# Nanobody substitutions against a molybdopterin synthase subunit

The target is the molybdopterin synthase sulfur carrier subunit from the Terrabacteria group.

Target sequence: MSQVTVLLRGAYRDFAGRSRMSVDAATVGEALERAIEACPALRERVRDEHGRLREHLNVFANDEDIRRLDGERTALNEGDIVHLIPAISGG

Starting nanobody, numbered sequentially along the chain: QLQLVESGGGLVQAGGSMRLSCAASRNSILLYRGWHRQAPGKQRELVAKILLGLTDYADSVKGRFTISRDNTKNTVYLQMNSLKVEDTAVYYCAAEDDDDDWAYWGQGTQVTVSS

The predicted pose of the binder on its target:
Amino acid sequence: MSQVTVLLRGAYRDFAGRSRMSVDAATVGEALERAIEACPALRERVRDEHGRLREHLNVFANDEDIRRLDGERTALNEGDIVHLIPAISGG
Amino acid sequence: QLQLVESGGGLVQAGGSMRLSCAASRNSILLYRGWHRQAPGKQRELVAKILLGLTDYADSVKGRFTISRDNTKNTVYLQMNSLKVEDTAVYYCAAEDDDDDWAYWGQGTQVTVSS
């Protein structure tokens, strides 16, 4: 279990009323759940009705998209940063 | 205080290539970085932006320009291929603050594409 930072960008910052939070988590999925527990308004913005991550949400562990890692099972280390970034619309 | 410095501009023939660089005075991995351009008599327009590995481009440059970043050097690049006379402009690098405001700007570098 590691203390990590969840960074909230754009609309996610607005929904949570804060740009960051520290949580204890061993995986990205746990970090997201801790963030949702702290800011329940995030649940419907982060997860669909099946509990899966929304298509318009990009999640990074440090500088890597978790889709290129182990998804929500991606392991976290002390001081890691989990980014929640809204999808970038075209130009 | 974040300072941005562009380099790499100049004169190039149509169809050619050029790479612009934008060095930041400190770590900016958590900020959108981007390139804007302003042609004579026109408004400044966003050309490309990057946050981590997420990129976005203006329609007029898609497939020809590539934005990338080297976090070890706090530097963002714009690779411009298949250049057209219409790409002639002053190119500015910029960084956003938290609210989609381009708050930090370089002084600009001239790119001139000759026929």

All structures and outcomes here are computed rather than measured, with each effect judged by comparing predicted interfaces.

1. What happens when the nanobody takes Ile29Arg in CDR1 and Asp99Gln in CDR3, where the old residues only graze target Asp63 and Arg13, respectively? The modelled interaction gets stronger, and this candidate replaces the start as the reference. Arg29 forms a salt bridge with Asp63, while Gln99 stays marginal. The new charge pair may help, but neither substitution is tested alone.

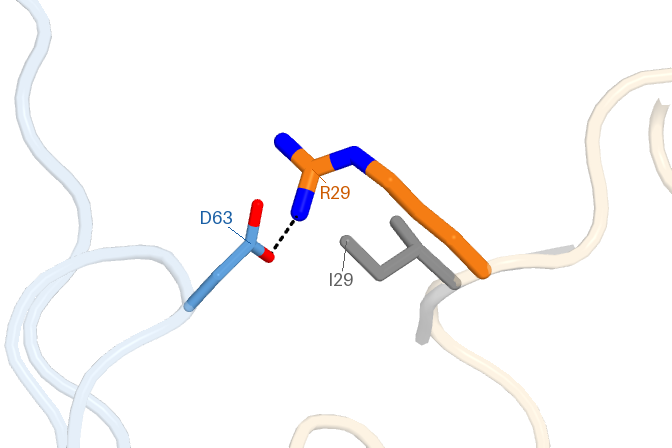
Ile29Arg beside target Asp63, with the old side chain gray, the new one orange and the target residue blue. Throughout, dashed lines are the polar contacts of just the one model drawn; the text goes by what most predictions agree on, which may be fewer bonds.

2. In CDR2, Leu54 rests against target Asn58, Phe60 and Ile85, while CDR3's Asp98 makes a backbone hydrogen bond to target Arg13. How do Leu54Ile and Asp98Ala fare together? The candidate ranks worse, with no reliable placement on the target. Isoleucine's earlier branching may fit poorly, or the lost negative charge may matter near Arg13.

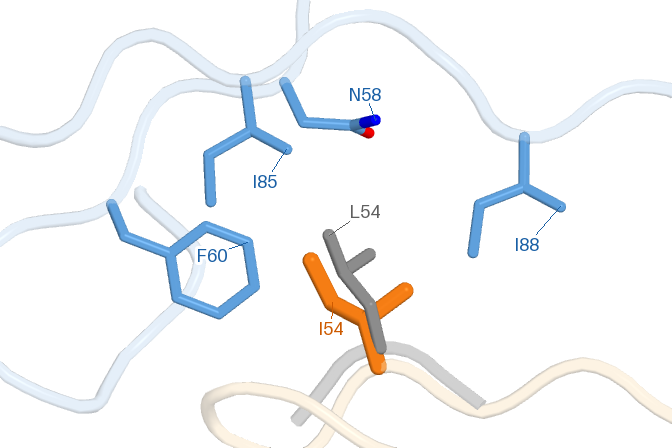
Leu54Ile laid onto the reference pose, with target Asn58, Phe60, Ile85 and Ile88.

3. What does Asp100Ala do, given that this CDR3 aspartate forms a salt bridge with target Arg13? It is predicted to destabilize the complex, and the binding position becomes uncertain. Alanine cannot pair with arginine, so the missing carboxylate is the likely cause.

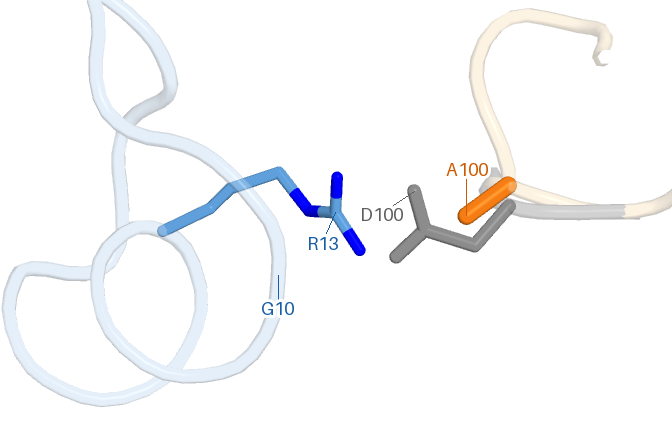
Asp100Ala superimposed on the reference pose, near target Gly10 and Arg13.

4. Leu30 in CDR1 makes a backbone hydrogen bond to target Arg9. Where does Leu30Ile rank? It comes out about level with the reference, which stays. Ile30 keeps the bond and lies against target Leu7 and His83. Target Arg9 gains salt bridges with binder Glu96 and Asp100 but loses contact with binder Leu51, so the added contacts bring no net predicted benefit.

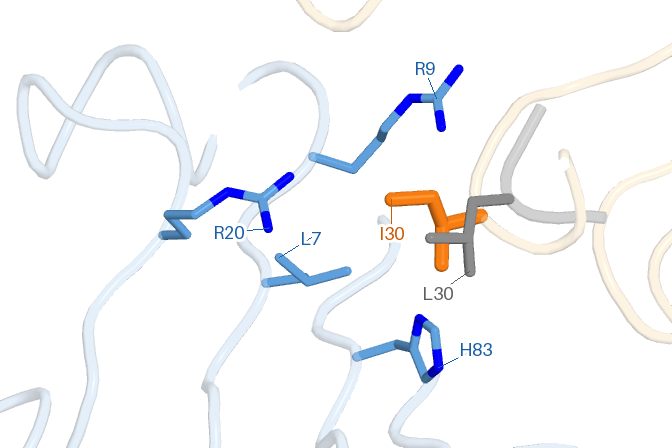
Leu30Ile among target Leu7, Arg9, Arg20 and His83.

5. How does Leu30His, at the same backbone contact with target Arg9, affect the prediction? The ranking is essentially unchanged, and leucine stays. His30 preserves the bond, binder Asp98 gains a salt bridge with target Arg20, and binder Leu51 again parts from Arg9. A main-chain bond can plausibly survive several different side chains.

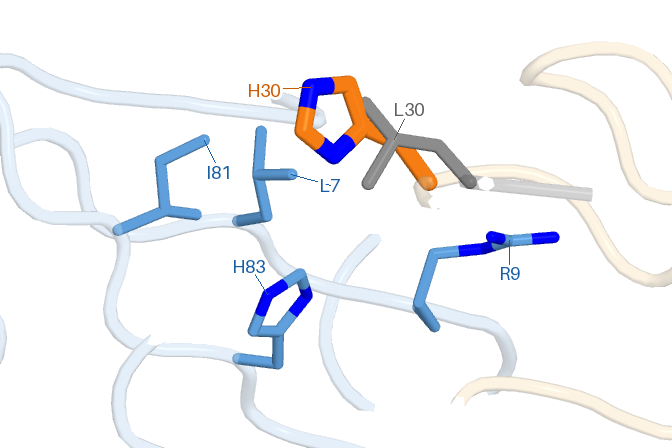
Leu30His with target Leu7, Arg9, Ile81 and His83.

6. Tyr32 in CDR1 leans on target Ile88, and binder Leu54 covers target Asn58, Phe60 and Ile85. What follows from Tyr32Val with Leu54Trp? The modelled interaction gets much weaker, and no dependable arrangement emerges. Valine may be too short or tryptophan too bulky, but this pair cannot separate the two explanations.

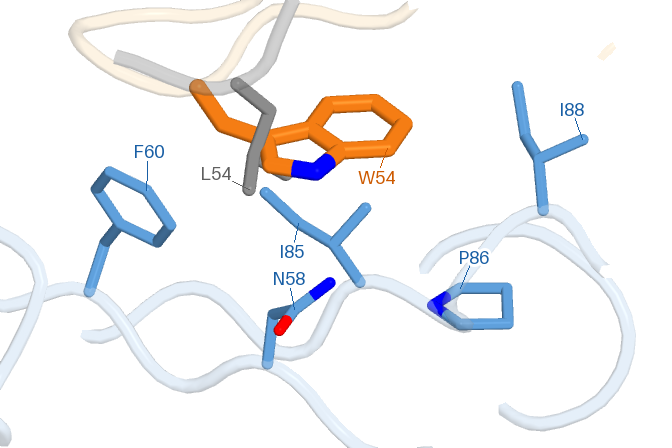
Leu54Trp with target Asn58, Phe60, Ile85, Pro86 and Ile88.

7. What is the effect of Leu52Asn, at a CDR2 position that presses against target Phe60 and His83? The predicted effect is strongly negative, leaving the nanobody without a well-defined placement. A small polar amide probably covers these two rings poorly and costs more to remove from water.

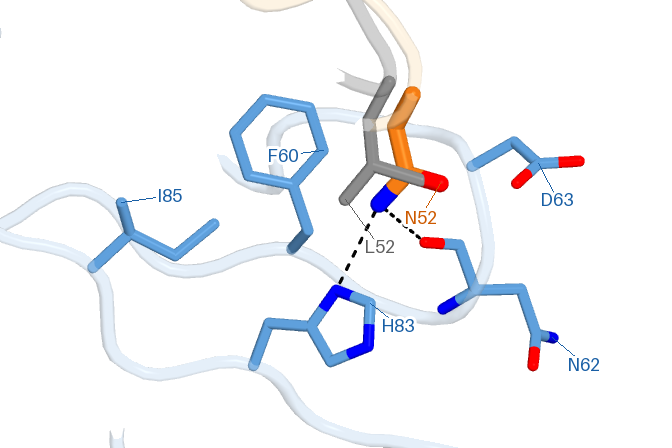
Leu52Asn near target Phe60, Asp63, His83 and Ile85.

8. Binder Arg29 pairs with target Asp63, so how does Arg29Asn compare? It ranks about the same, and the reference keeps arginine. Asn29 has no persistent target contact, while binder Asp100 gains a hydrogen bond to the backbone of target Gly10. The salt bridge therefore looks dispensable, which weakens it as an explanation for the first candidate's gain.

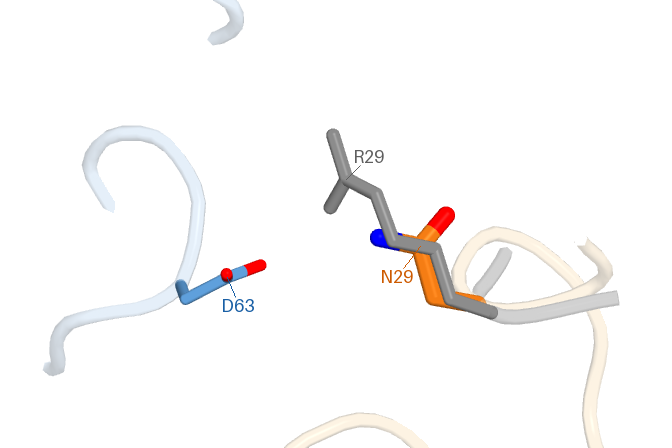
Arg29Asn beside target Asp63.

9. What comes of Asp98Trp, where the binder makes a backbone hydrogen bond to target Arg13? This candidate comes out behind in the prediction. Trp98 retains the bond and spreads over target Leu7, Arg9, Ser19 and Arg20, but the nanobody shifts and its Asp100 loses the salt bridge to Arg13. Extra packing apparently fails to repay the disturbed charge pairing on this arginine-rich surface.

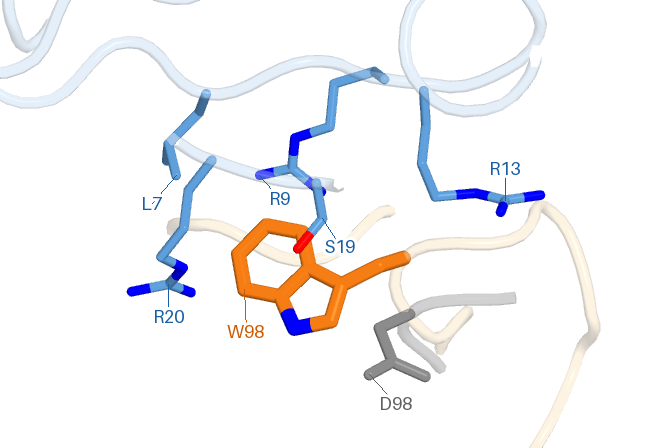
Asp98Trp with target Leu7, Arg9, Arg13, Ser19 and Arg20.

10. Binder Leu30 has its backbone bond to target Arg9, and binder Asp100 its salt bridge to target Arg13. How does the complex respond to Leu30Lys plus Asp100Arg? The pair is predicted to destabilize it, and the new contacts cannot be assigned reliably. Both substitutions put positive charge near target arginines, so repulsion from either or both is plausible.

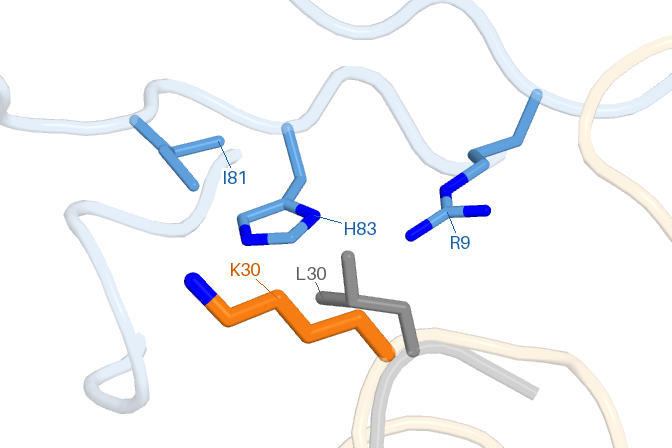
Leu30Lys near target Arg9, Ile81 and His83.

11. Gly53 in CDR2 only brushes target Phe60. What does Gly53Ser change? The candidate ranks better and becomes the reference. Ser53 touches Phe60 just as lightly, so the contacts do not explain the gain. Serine is less flexible than glycine and may steady the loop between binder Leu52 and Leu54.

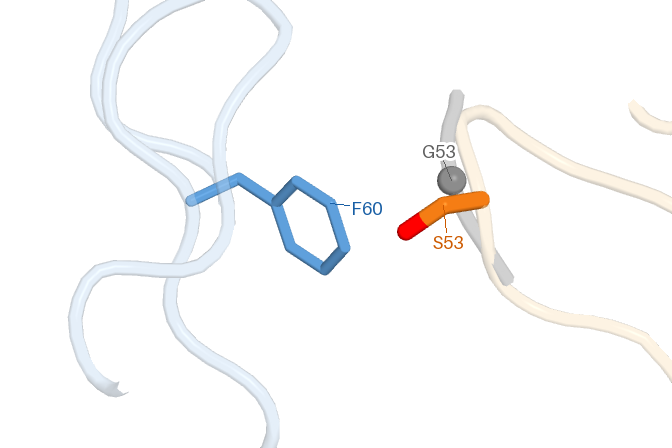
Gly53Ser beside target Phe60.

12. Binder Asp100 now hydrogen-bonds to the backbone of target Gly10 as well as pairing with target Arg13. How does Asp100Tyr fare? The modelled interaction gets weaker. Tyr100 lies against target Arg9, Arg13 and Ser19 but makes neither polar contact. Together with the alanine result, this suggests that the site favors a carboxylate over added surface.

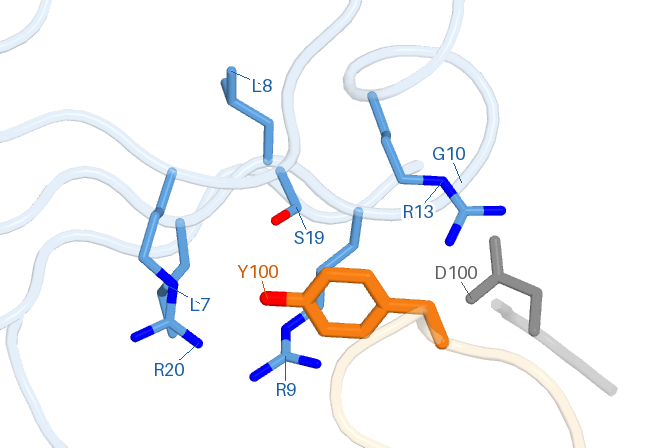
Asp100Tyr with target Arg9, Gly10, Arg13, Ser19 and their neighbors.

13. What happens when Arg29Asn and Ser53Phe replace the binder's salt bridge partner for target Asp63 and its light contact with target Phe60? The candidate falls far behind in the prediction, with no trustworthy binding geometry. Arg29Asn alone is neutral in an earlier reference, so crowding by the phenylalanine ring is the likelier cause, though a joint effect remains possible.

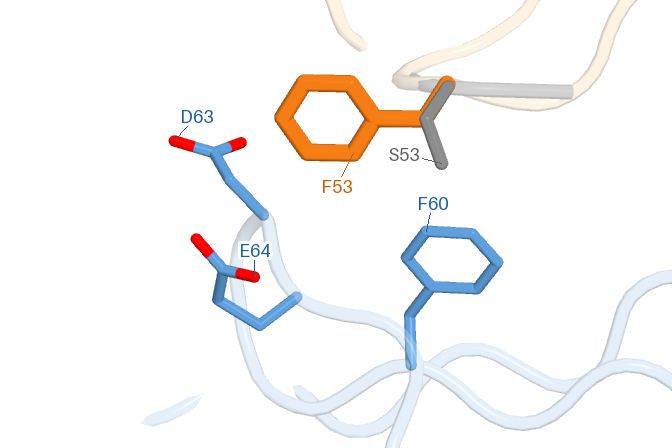
Ser53Phe laid onto the reference pose, with target Phe60, Asp63 and Glu64.

14. In this reference, binder Tyr32 just reaches target Ile85, and CDR2's Leu51 sits against target Arg9 and Ile85. Where does Tyr32Ile with Leu51Trp rank? It ranks far worse, and its position on the target is unresolved. Tryptophan may overfill the leucine's space, or the tyrosine ring may be needed to support the binding loops.

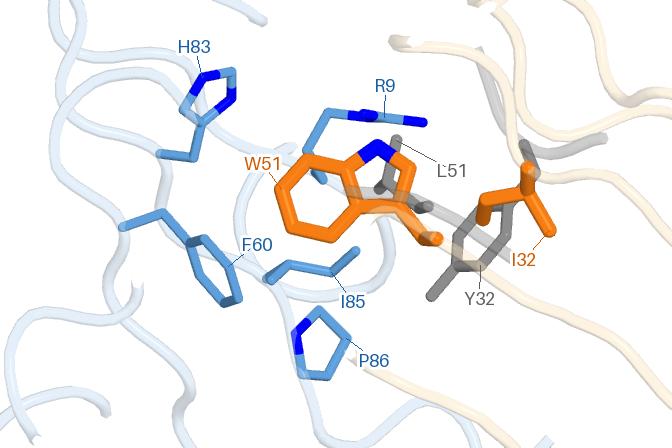
Leu51Trp and Tyr32Ile with target Arg9, Phe60, His83, Ile85 and Pro86.

15. What does Leu52Tyr do where the binder's leucine meets target Phe60 and His83? The predicted effect is strongly positive, making this the new reference. Tyr52 contacts target Phe60, Asp63, His83 and Ile85, and hydrogen-bonds to His83. Target Arg9 trades its contacts with binder Leu30 and Leu51 for salt bridges with binder Glu96 and Asp100. A broad ring with a polar tip probably suits this partly hydrophobic, partly polar patch, and the rearranged charges may contribute.

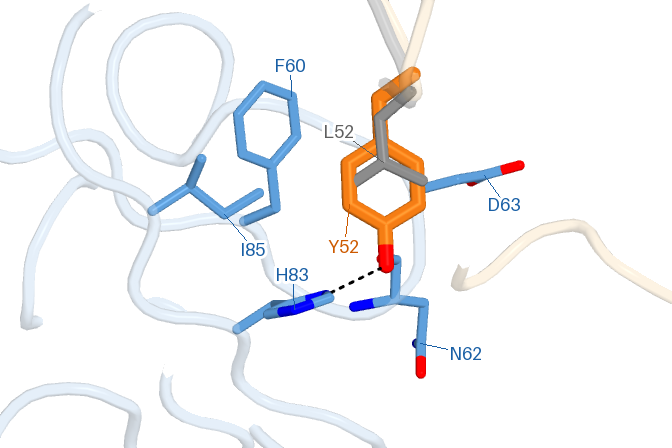
Leu52Tyr among target Phe60, Asn62, Asp63, His83 and Ile85.

16. Binder Leu54 still rests on target Asn58, Phe60 and Ile85. How does Leu54Trp perform alone? It is predicted to destabilize the complex severely, and no credible placement results. The indole is probably too large for a site that fits leucine, which could also account for the sixth candidate's result without any harm from Tyr32Val.

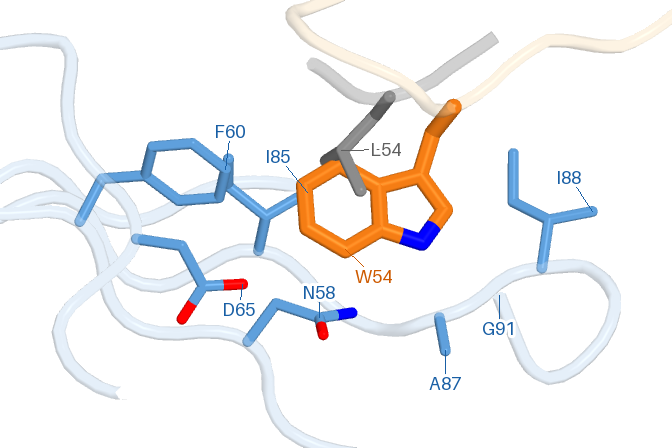
Leu54Trp with target Asn58, Phe60, Ile85, Ile88 and nearby residues.

The best design overall is the fifteenth candidate, carrying Ile29Arg, Leu52Tyr, Gly53Ser and Asp99Gln. It ranks far better than the start, and its interface is predicted with confidence.

Its sequence is: QLQLVESGGGLVQAGGSMRLSCAASRNSRLLYRGWHRQAPGKQRELVAKILYSLTDYADSVKGRFTISRDNTKNTVYLQMNSLKVEDTAVYYCAAEDDQDDWAYWGQGTQVTVSS

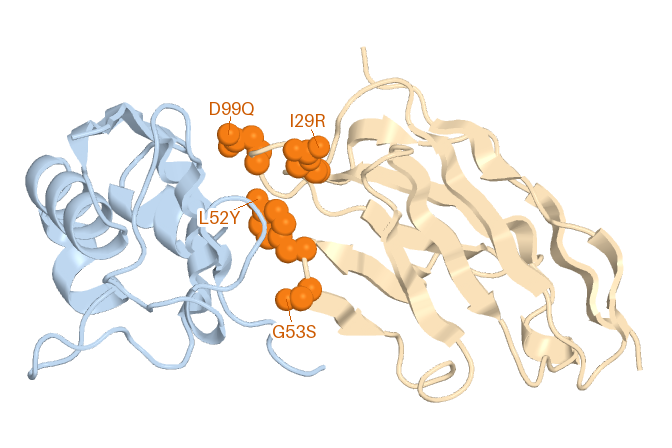
The whole final complex, with the target pale blue, the binder pale orange and side chains that differ from the start as orange spheres.

The predictions favor a CDR2 that fits closely over the target's strand residues Asn58, Phe60, His83 and Ile85. That means tyrosine at binder position 52, leucines at 51 and 54, and a small serine at 53. Binder Leu30 and Asp56 add packing against target Leu7 and Ile88, respectively. Parts of CDR1 look more permissive, since position 29 accepts asparagine and position 30 accepts isoleucine or histidine.

In CDR3, the predictions favor acidic side chains facing the target's arginines. Binder Glu96 pairs with target Arg9, binder Asp98 hydrogen-bonds to target Arg13 and Ser19, and binder Asp100 bridges both arginines while bonding to the backbone of target Gly10. They disfavor losing the carboxylate at 100, asparagine at 52, and tryptophan at 54 or 98. On the less certain evidence of paired substitutions, they also argue against bulky rings at 51 or 53 and positive charge near target Arg9 and Arg13.